The target is a bacterial protein of the dual specificity protein phosphatase family, or possibly one domain of it. Its binding site spans helices and neighbouring loops, mixing aromatic and small hydrophobic side chains with charged ones.

Target sequence: MDWFSKRDDHDHHRATRGGQRPSVSEISDELLIGEYPALGDIEWLKDTYNVAAVHNLQDDDDLRHNGLDLKQLRAEYDARGIRFRRTPIQDGSADAMADRLAVALADLRELVDGHGRVYLHCNGGLNRAPTLAIAFLRAHRWMSLEEALALVKTRRACGPFMTVLEDYFGPRDFKPDR

Starting minibinder, 73 residues: MSTREELRQTEEEAERLKAEYERVMALDVAAALDGSKASKKRSREARKELRKLAKQLDRLNARIRELKRRLAQ

Here is the predicted structure of the unmutated complex.
Amino acid sequence: MDWFSKRDDHDHHRATRGGQRPSVSEISDELLIGEYPALGDIEWLKDTYNVAAVHNLQDDDDLRHNGLDLKQLRAEYDARGIRFRRTPIQDGSADAMADRLAVALADLRELVDGHGRVYLHCNGGLNRAPTLAIAFLRAHRWMSLEEALALVKTRRACGPFMTVLEDYFGPRDFKPDR
Amino acid sequence: MSTREELRQTEEEAERLKAEYERVMALDVAAALDGSKASKKRSREARKELRKLAKQLDRLNARIRELKRRLAQ
Repeated sequence: MDWFSKRDDHDHHRATRGGQRPSVSEISDELLIGEYPALGDIEWLKDTYNVAAVHNLQDDDDLRHNGLDLKQLRAEYDARGIRFRRTPIQDGSADAMADRLAVALADLRELVDGHGRVYLHCNGGLNRAPTLAIAFLRAHRWMSLEEALALVKTRRACGPFMTVLEDYFGPRDFKPDR
Repeated sequence: MSTREELRQTEEEAERLKAEYERVMALDVAAALDGSKASKKRSREARKELRKLAKQLDRLNARIRELKRRLAQ
């Protein structure tokens, strides 16, 4: 058996464990959110969803834990013509999400403006990616926070950092359409 | 004023506020990238203005939807 070692022990867990496809949720014609893809999932992601760009929110700990090699990921995205941007945000940290929100939002905006469908992901697609998707809908698609939250929650079971978003954009005071 | 005229005027105001929102967002992004103490103050002021603009835009968008609903009757 050939080893795919290039660095430390974490390399043993990534490509050989390309198990279940990542869960992907379509938020809009231009934006998808979900779980991280392994190397073996990237061609499938392109073929199934016509993804033109990927926005990766995983930090270095996420990459190590999941056996992911950033250089190999970048090479695979490049080989498939998929634009790649990484804005690391520490998993499970509302403070890290708050600190990185403005820059992550600008990075996502740039990808979406580059045309084609953007796949935005963190590890499980439960917190960081839904948070940023809601922020994007608020800031650049002119939805209220309540409307954006409702849209994302309708498409994916998730727990966005709403206190982070309300601190940034103001509290939710949306009134339903009649 | 007719419902159609009010819709046009409300949409124009919303476009003006969207442009201002974009300008202030760019100031906040620039401040976040800078990271200095002075830029943190600029970021706080930008976010305060963004919250004000967001509230105004939400009200205009709700009014626009209501006016469009009336015109579709």

The binder meets this site with two helices. Helix 1 reaches from the target's W142 past R109 and Y168 to V103, while helix 2 lies against the target's D167 to G170 stretch, R138 and W142. All structures and outcomes here are computed predictions, not laboratory measurements. Each step makes one replacement in the running best, which is initially the starting design.

The first step, L33F, alters a helix 1 leucine that rests against the target's V103. The variant is predicted to bind about as well as the running best, so leucine stays. Phenylalanine meets the same valine, and the binder's R51 loses contact with the target's Y168. Extra hydrophobic bulk seems to add little here.

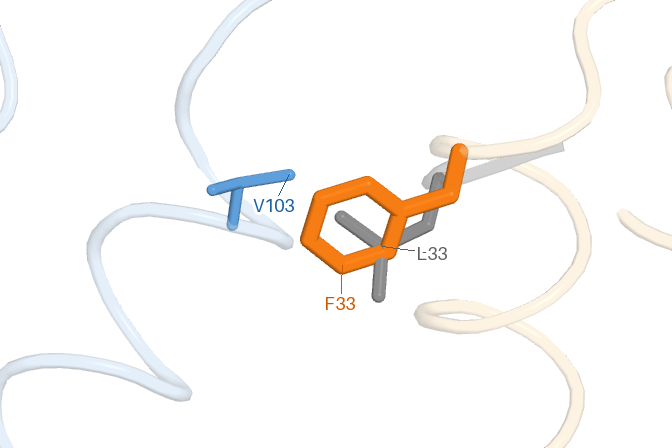
L33F beside the target's V103, with the old side chain in gray, the new one in orange and the target residue in blue. These views use one predicted model apiece and draw its polar contacts as dashes; the discussion ignores those that don't recur across predictions.

T3I replaces a threonine near the start of helix 1 that has no lasting contact with the target. In the prediction, this variant performs on par with the running best and is not kept. Isoleucine finds no steady partner either, which probably explains the result.

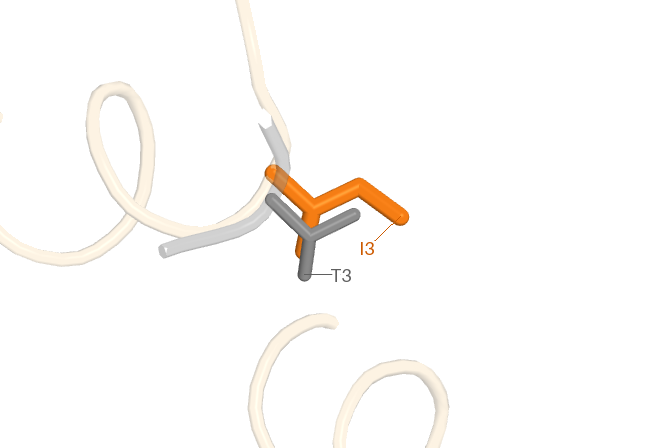
T3I, with no target residue near enough to be drawn.

K55R changes a helix 2 lysine that only grazes the target's R138. Predicted affinity is neither gained nor lost, and lysine remains. Arginine leans against the target's F174, while the binder's D28 sits less snugly against the target's Y168. These shifts may offset each other.

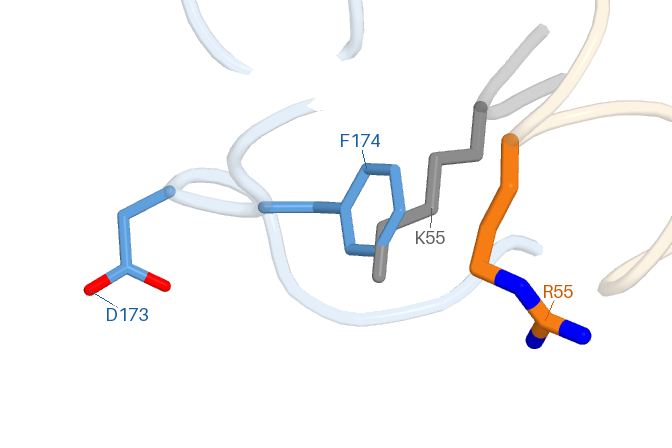
K55R with the target's D173 and F174.

L33P returns to the leucine that touches the target's V103. With the running best as reference, computed affinity decreases, and the replacement is dropped. The variant cannot be placed reliably on the target, so its contacts are unknown. Proline lacks the backbone amide hydrogen used in helical hydrogen bonds and may distort this part of helix 1.

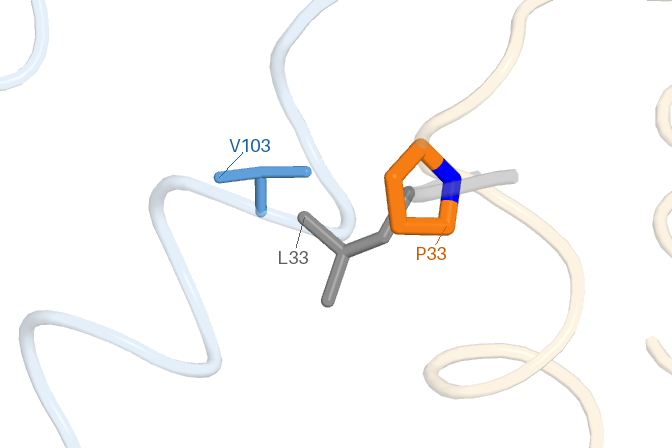
L33P laid onto the earlier design's pose, beside the target's V103.

R51M replaces a helix 2 arginine that hydrogen bonds to the backbone of the target's D167 and lies along Y168, F169 and G170. In its presence, modelled binding appears diminished, so arginine stays. No dependable arrangement of the complex emerges. Methionine is long and flexible, but its side chain cannot donate a hydrogen bond, a plausible cause of the decline.

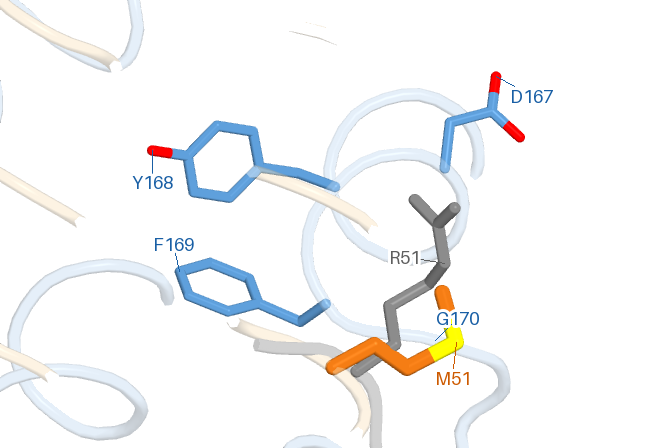
R51M with the target's D167, Y168, F169 and G170.

N61S shortens a helix 2 asparagine that brushes the target's W142. The variant is expected to bind about as well as the running best and is set aside. Serine makes no persistent contact, suggesting that the original light touch contributes little.

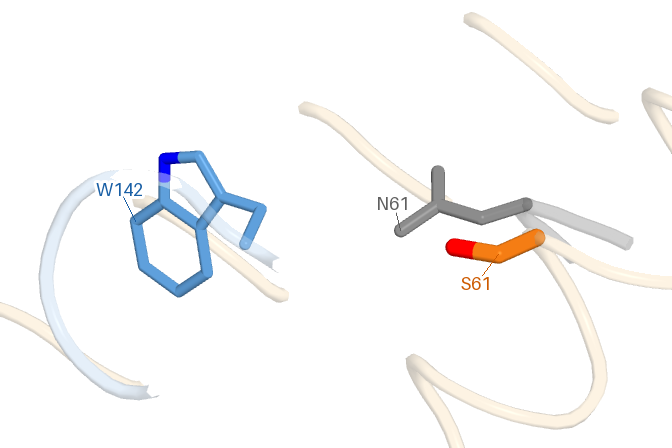
N61S near the target's W142.

E22Q removes the charge from a helix 1 glutamate that forms a salt bridge with the target's R109 and touches W142. Its computed performance matches that of the running best, and glutamate is retained. Glutamine still touches W142 and hydrogen bonds to the target's R109, H140 and the backbone of A139. These neutral bonds may make up for the missing salt bridge.

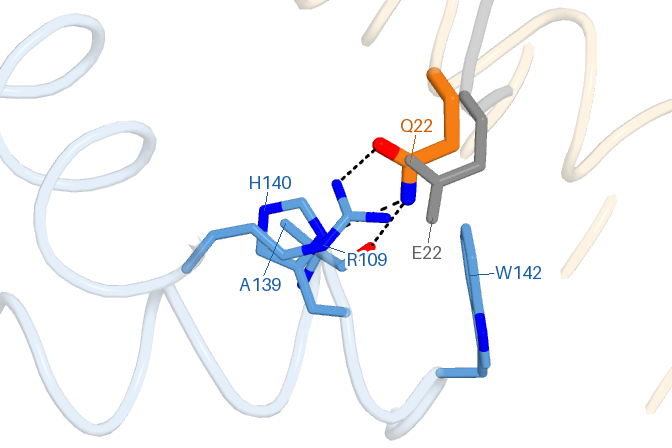
E22Q among the target's R109, A139, H140 and W142.

D58R reverses the charge of a helix 2 aspartate that forms a salt bridge with the target's R138, touches S144 and sits near the similarly charged D173. Much predicted affinity is lost, and the replacement is discarded. The binder's placement becomes uncertain. The likely cause is that attraction to R138 turns into repulsion, outweighing any benefit from a positive charge near D173.

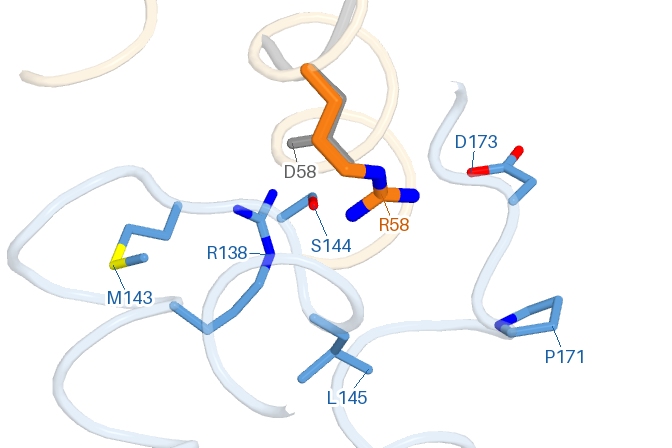
D58R laid onto the earlier design's pose, with target residues including R138, S144 and D173.

D58H puts histidine in place of that same aspartate, the partner of the target's R138. Computed affinity decreases sharply relative to the running best, so aspartate stays. Again there is no trustworthy structure to inspect. Histidine is mostly neutral, so repulsion alone is unlikely to explain both results. Each replacement removes the salt bridge and adds bulk, and either effect could matter.

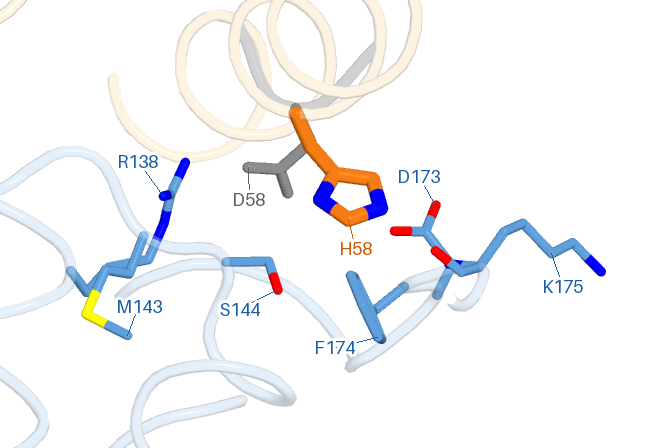
D58H laid onto the earlier design's pose, with target residues including R138, S144, D173 and F174.

A62K lengthens a helix 2 alanine that has no regular partner on the target. Binding appears diminished in the prediction, and alanine is kept. The complex is too uncertain for contacts to explain why. One possibility is that lysine crowds the target's nearby K175 to R178 segment or is repelled by its positive side chains.

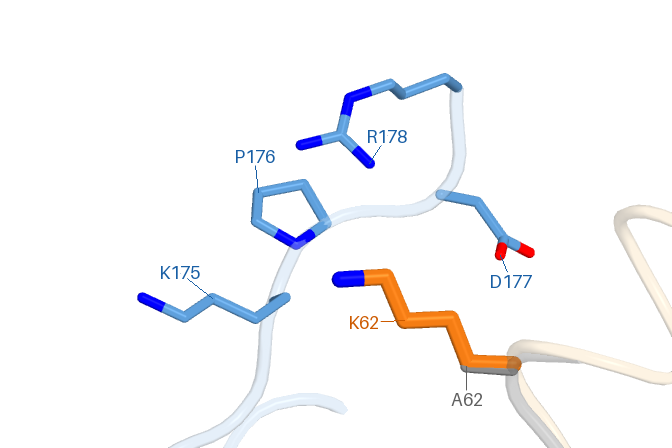
A62K laid onto the earlier design's pose, with the target's K175, P176, D177 and R178.

L33R brings a charge to the helix 1 position where leucine meets the target's V103. The variant is predicted to bind more avidly than the running best and takes its place. Arginine keeps the V103 contact and adds a salt bridge to the target's D107, although it also approaches the positive R85. The bridge probably supplies the gain, since phenylalanine keeps the valine contact too and brings no improvement.

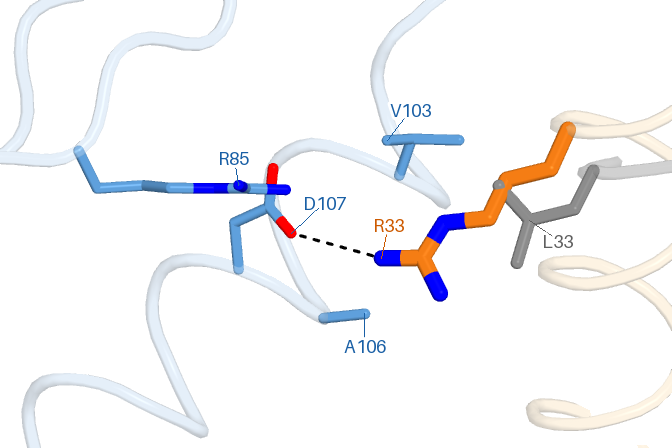
L33R with the target's R85, V103, A106 and D107.

L50M, made in the design carrying L33R, replaces a helix 2 leucine that lies against the target's Y168. As modelled, it performs on par with the running best and is not carried forward. Methionine also meets Y168, but the binder's M25 and D28 lose their packing against that ring. The surface around the tyrosine seems to rearrange without net benefit.

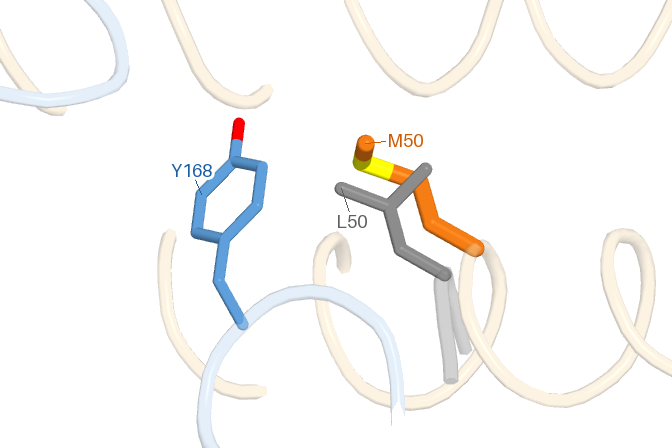
L50M beside the target's Y168.

L57V trims a helix 2 leucine that sits against the target's W142. A large amount of predicted affinity is gained, and L33R/L57V becomes the running best. Valine still touches W142, and the binder's E22 gains a hydrogen bond to the target's H140. Meanwhile, the binder's Y21 parts from the target's A139, and binder residues M25 and D28 lose their packing against Y168. A smaller side chain may let the helices settle better around the tryptophan, though the contacts alone do not explain so large a gain.

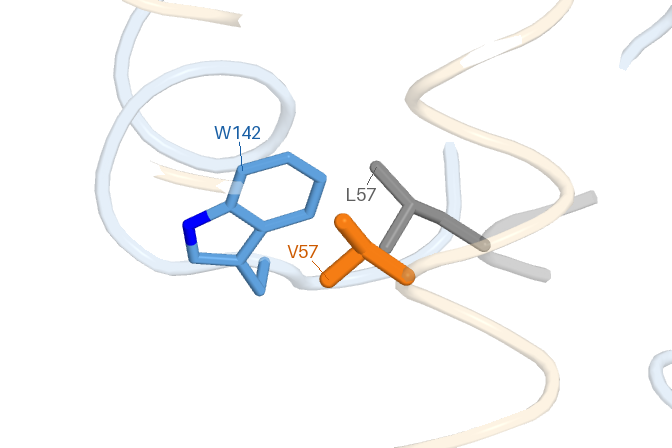
L57V beside the target's W142.

R47I exchanges a helix 2 arginine lying against the target's Y168 for a branched hydrophobic residue. Expected affinity is maintained, and the running best keeps its arginine. Isoleucine touches the same ring, which suggests that this position offers mainly nonpolar surface and does not need a charge.

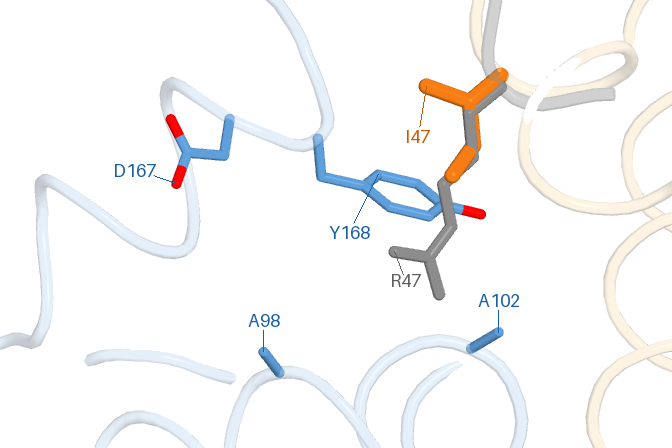
R47I with the target's A98, A102, D167 and Y168.

D28N neutralizes a helix 1 aspartate that hydrogen bonds to the target's Y168. Modelled binding appears unaffected, and aspartate remains. Asparagine preserves the bond, so the charge seems dispensable. Elsewhere, the binder's M25 and V29 lose touch with the target's L105 and A102, respectively. The hydrogen bond from the binder's E22 to H140 also disappears, a reason to doubt that it alone accounts for the effect of L57V.

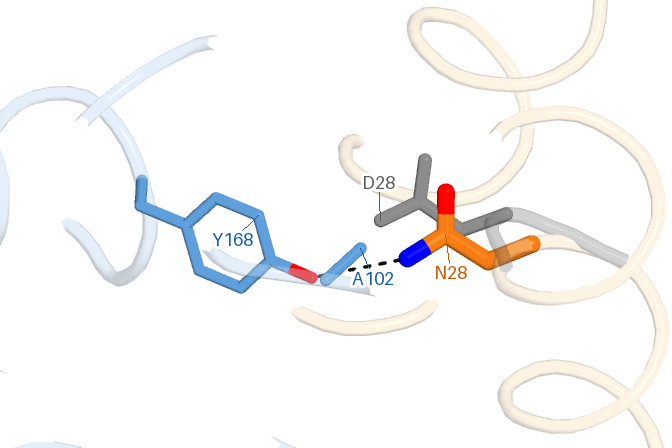
D28N with the target's A102 and Y168.

V29L enlarges a helix 1 valine nestled among the target's A102, V103 and A106. The variant is expected to bind less avidly than the running best, so valine stays. Leucine keeps V103 and A106 but loses A102. The binder's R33 gives up both V103 and its salt bridge to D107, and its D58 parts from the target's F174. New contacts from the binder's Y21 and M25 around the target's A139 and H140 apparently do not compensate. The longer side chain probably pushes this part of helix 1 away from the target.

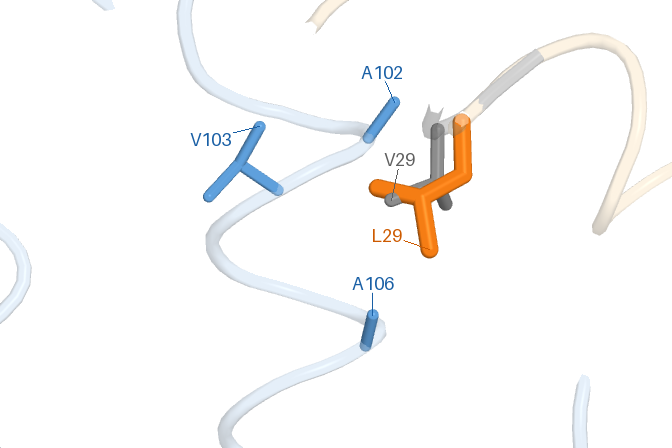
V29L with the target's A102, V103 and A106.

L50M is now made in the L33R/L57V design, where the leucine only skims the target's Y168. In the prediction, the variant performs better than the running best and is adopted. Methionine rests more fully against Y168, and the binder's A54 gains contact with the target's W142. The binder's M25 leaves the target's L105, while binder residues K55 and D58 leave F174. Because the same replacement is neutral without L57V, the valine plausibly shifts the fit and leaves room that methionine can fill.

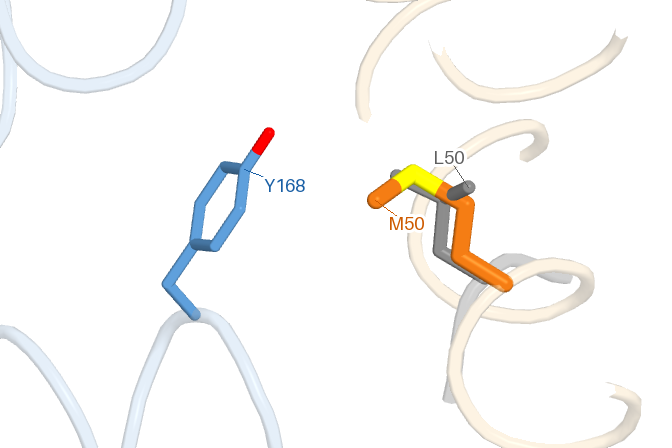
L50M in the L33R/L57V design, beside the target's Y168.

The best design overall is L33R/L50M/L57V. It ranks far above the starting design, and its interface is predicted with confidence.

Final sequence: MSTREELRQTEEEAERLKAEYERVMALDVAAARDGSKASKKRSREARKEMRKLAKQVDRLNARIRELKRRLAQ

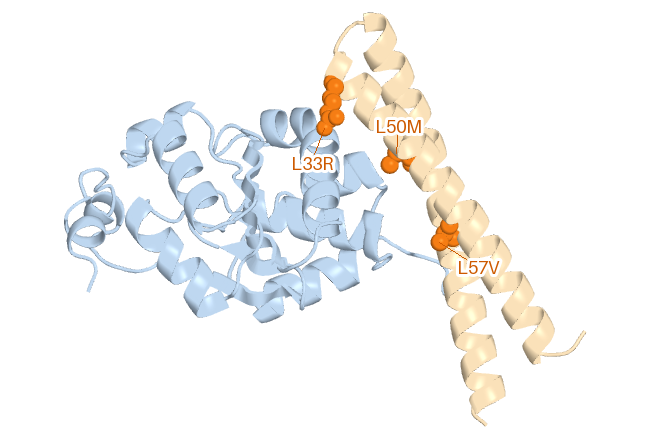
The whole final complex, with the target in pale blue, the binder in pale orange and the side chains changed by L33R/L50M/L57V as orange spheres.

Against this target, the predictions favor a binder that fits closely around the aromatic residues W142 and Y168. The binder's K18, Y21, A54 and V57 surround W142, with valine strongly preferred to leucine at 57. At Y168, the binder offers a hydrogen bonding partner at 28, where aspartate or asparagine serves, and nonpolar surface at 47, where arginine or isoleucine serves. Methionine at 50 helps once valine occupies 57. A compact valine at 29 suits the target's A102 and A106.

Around these contacts, the predictions favor specific polar partners: aspartate at binder position 58 for the target's R138, arginine at 33 for D107, and arginine at 51 for the backbone of D167 and Y168. Either glutamate or glutamine at 22 can engage the target's R109. The binder's R65 also forms a salt bridge with the target's D177, though no replacement tests its value. The changes tried at binder positions 3, 55 and 61 make little difference. The choices to avoid, on the computed evidence, are proline at 33, leucine at 29, methionine at 51, lysine at 62 and, above all, arginine or histidine in place of the aspartate at 58.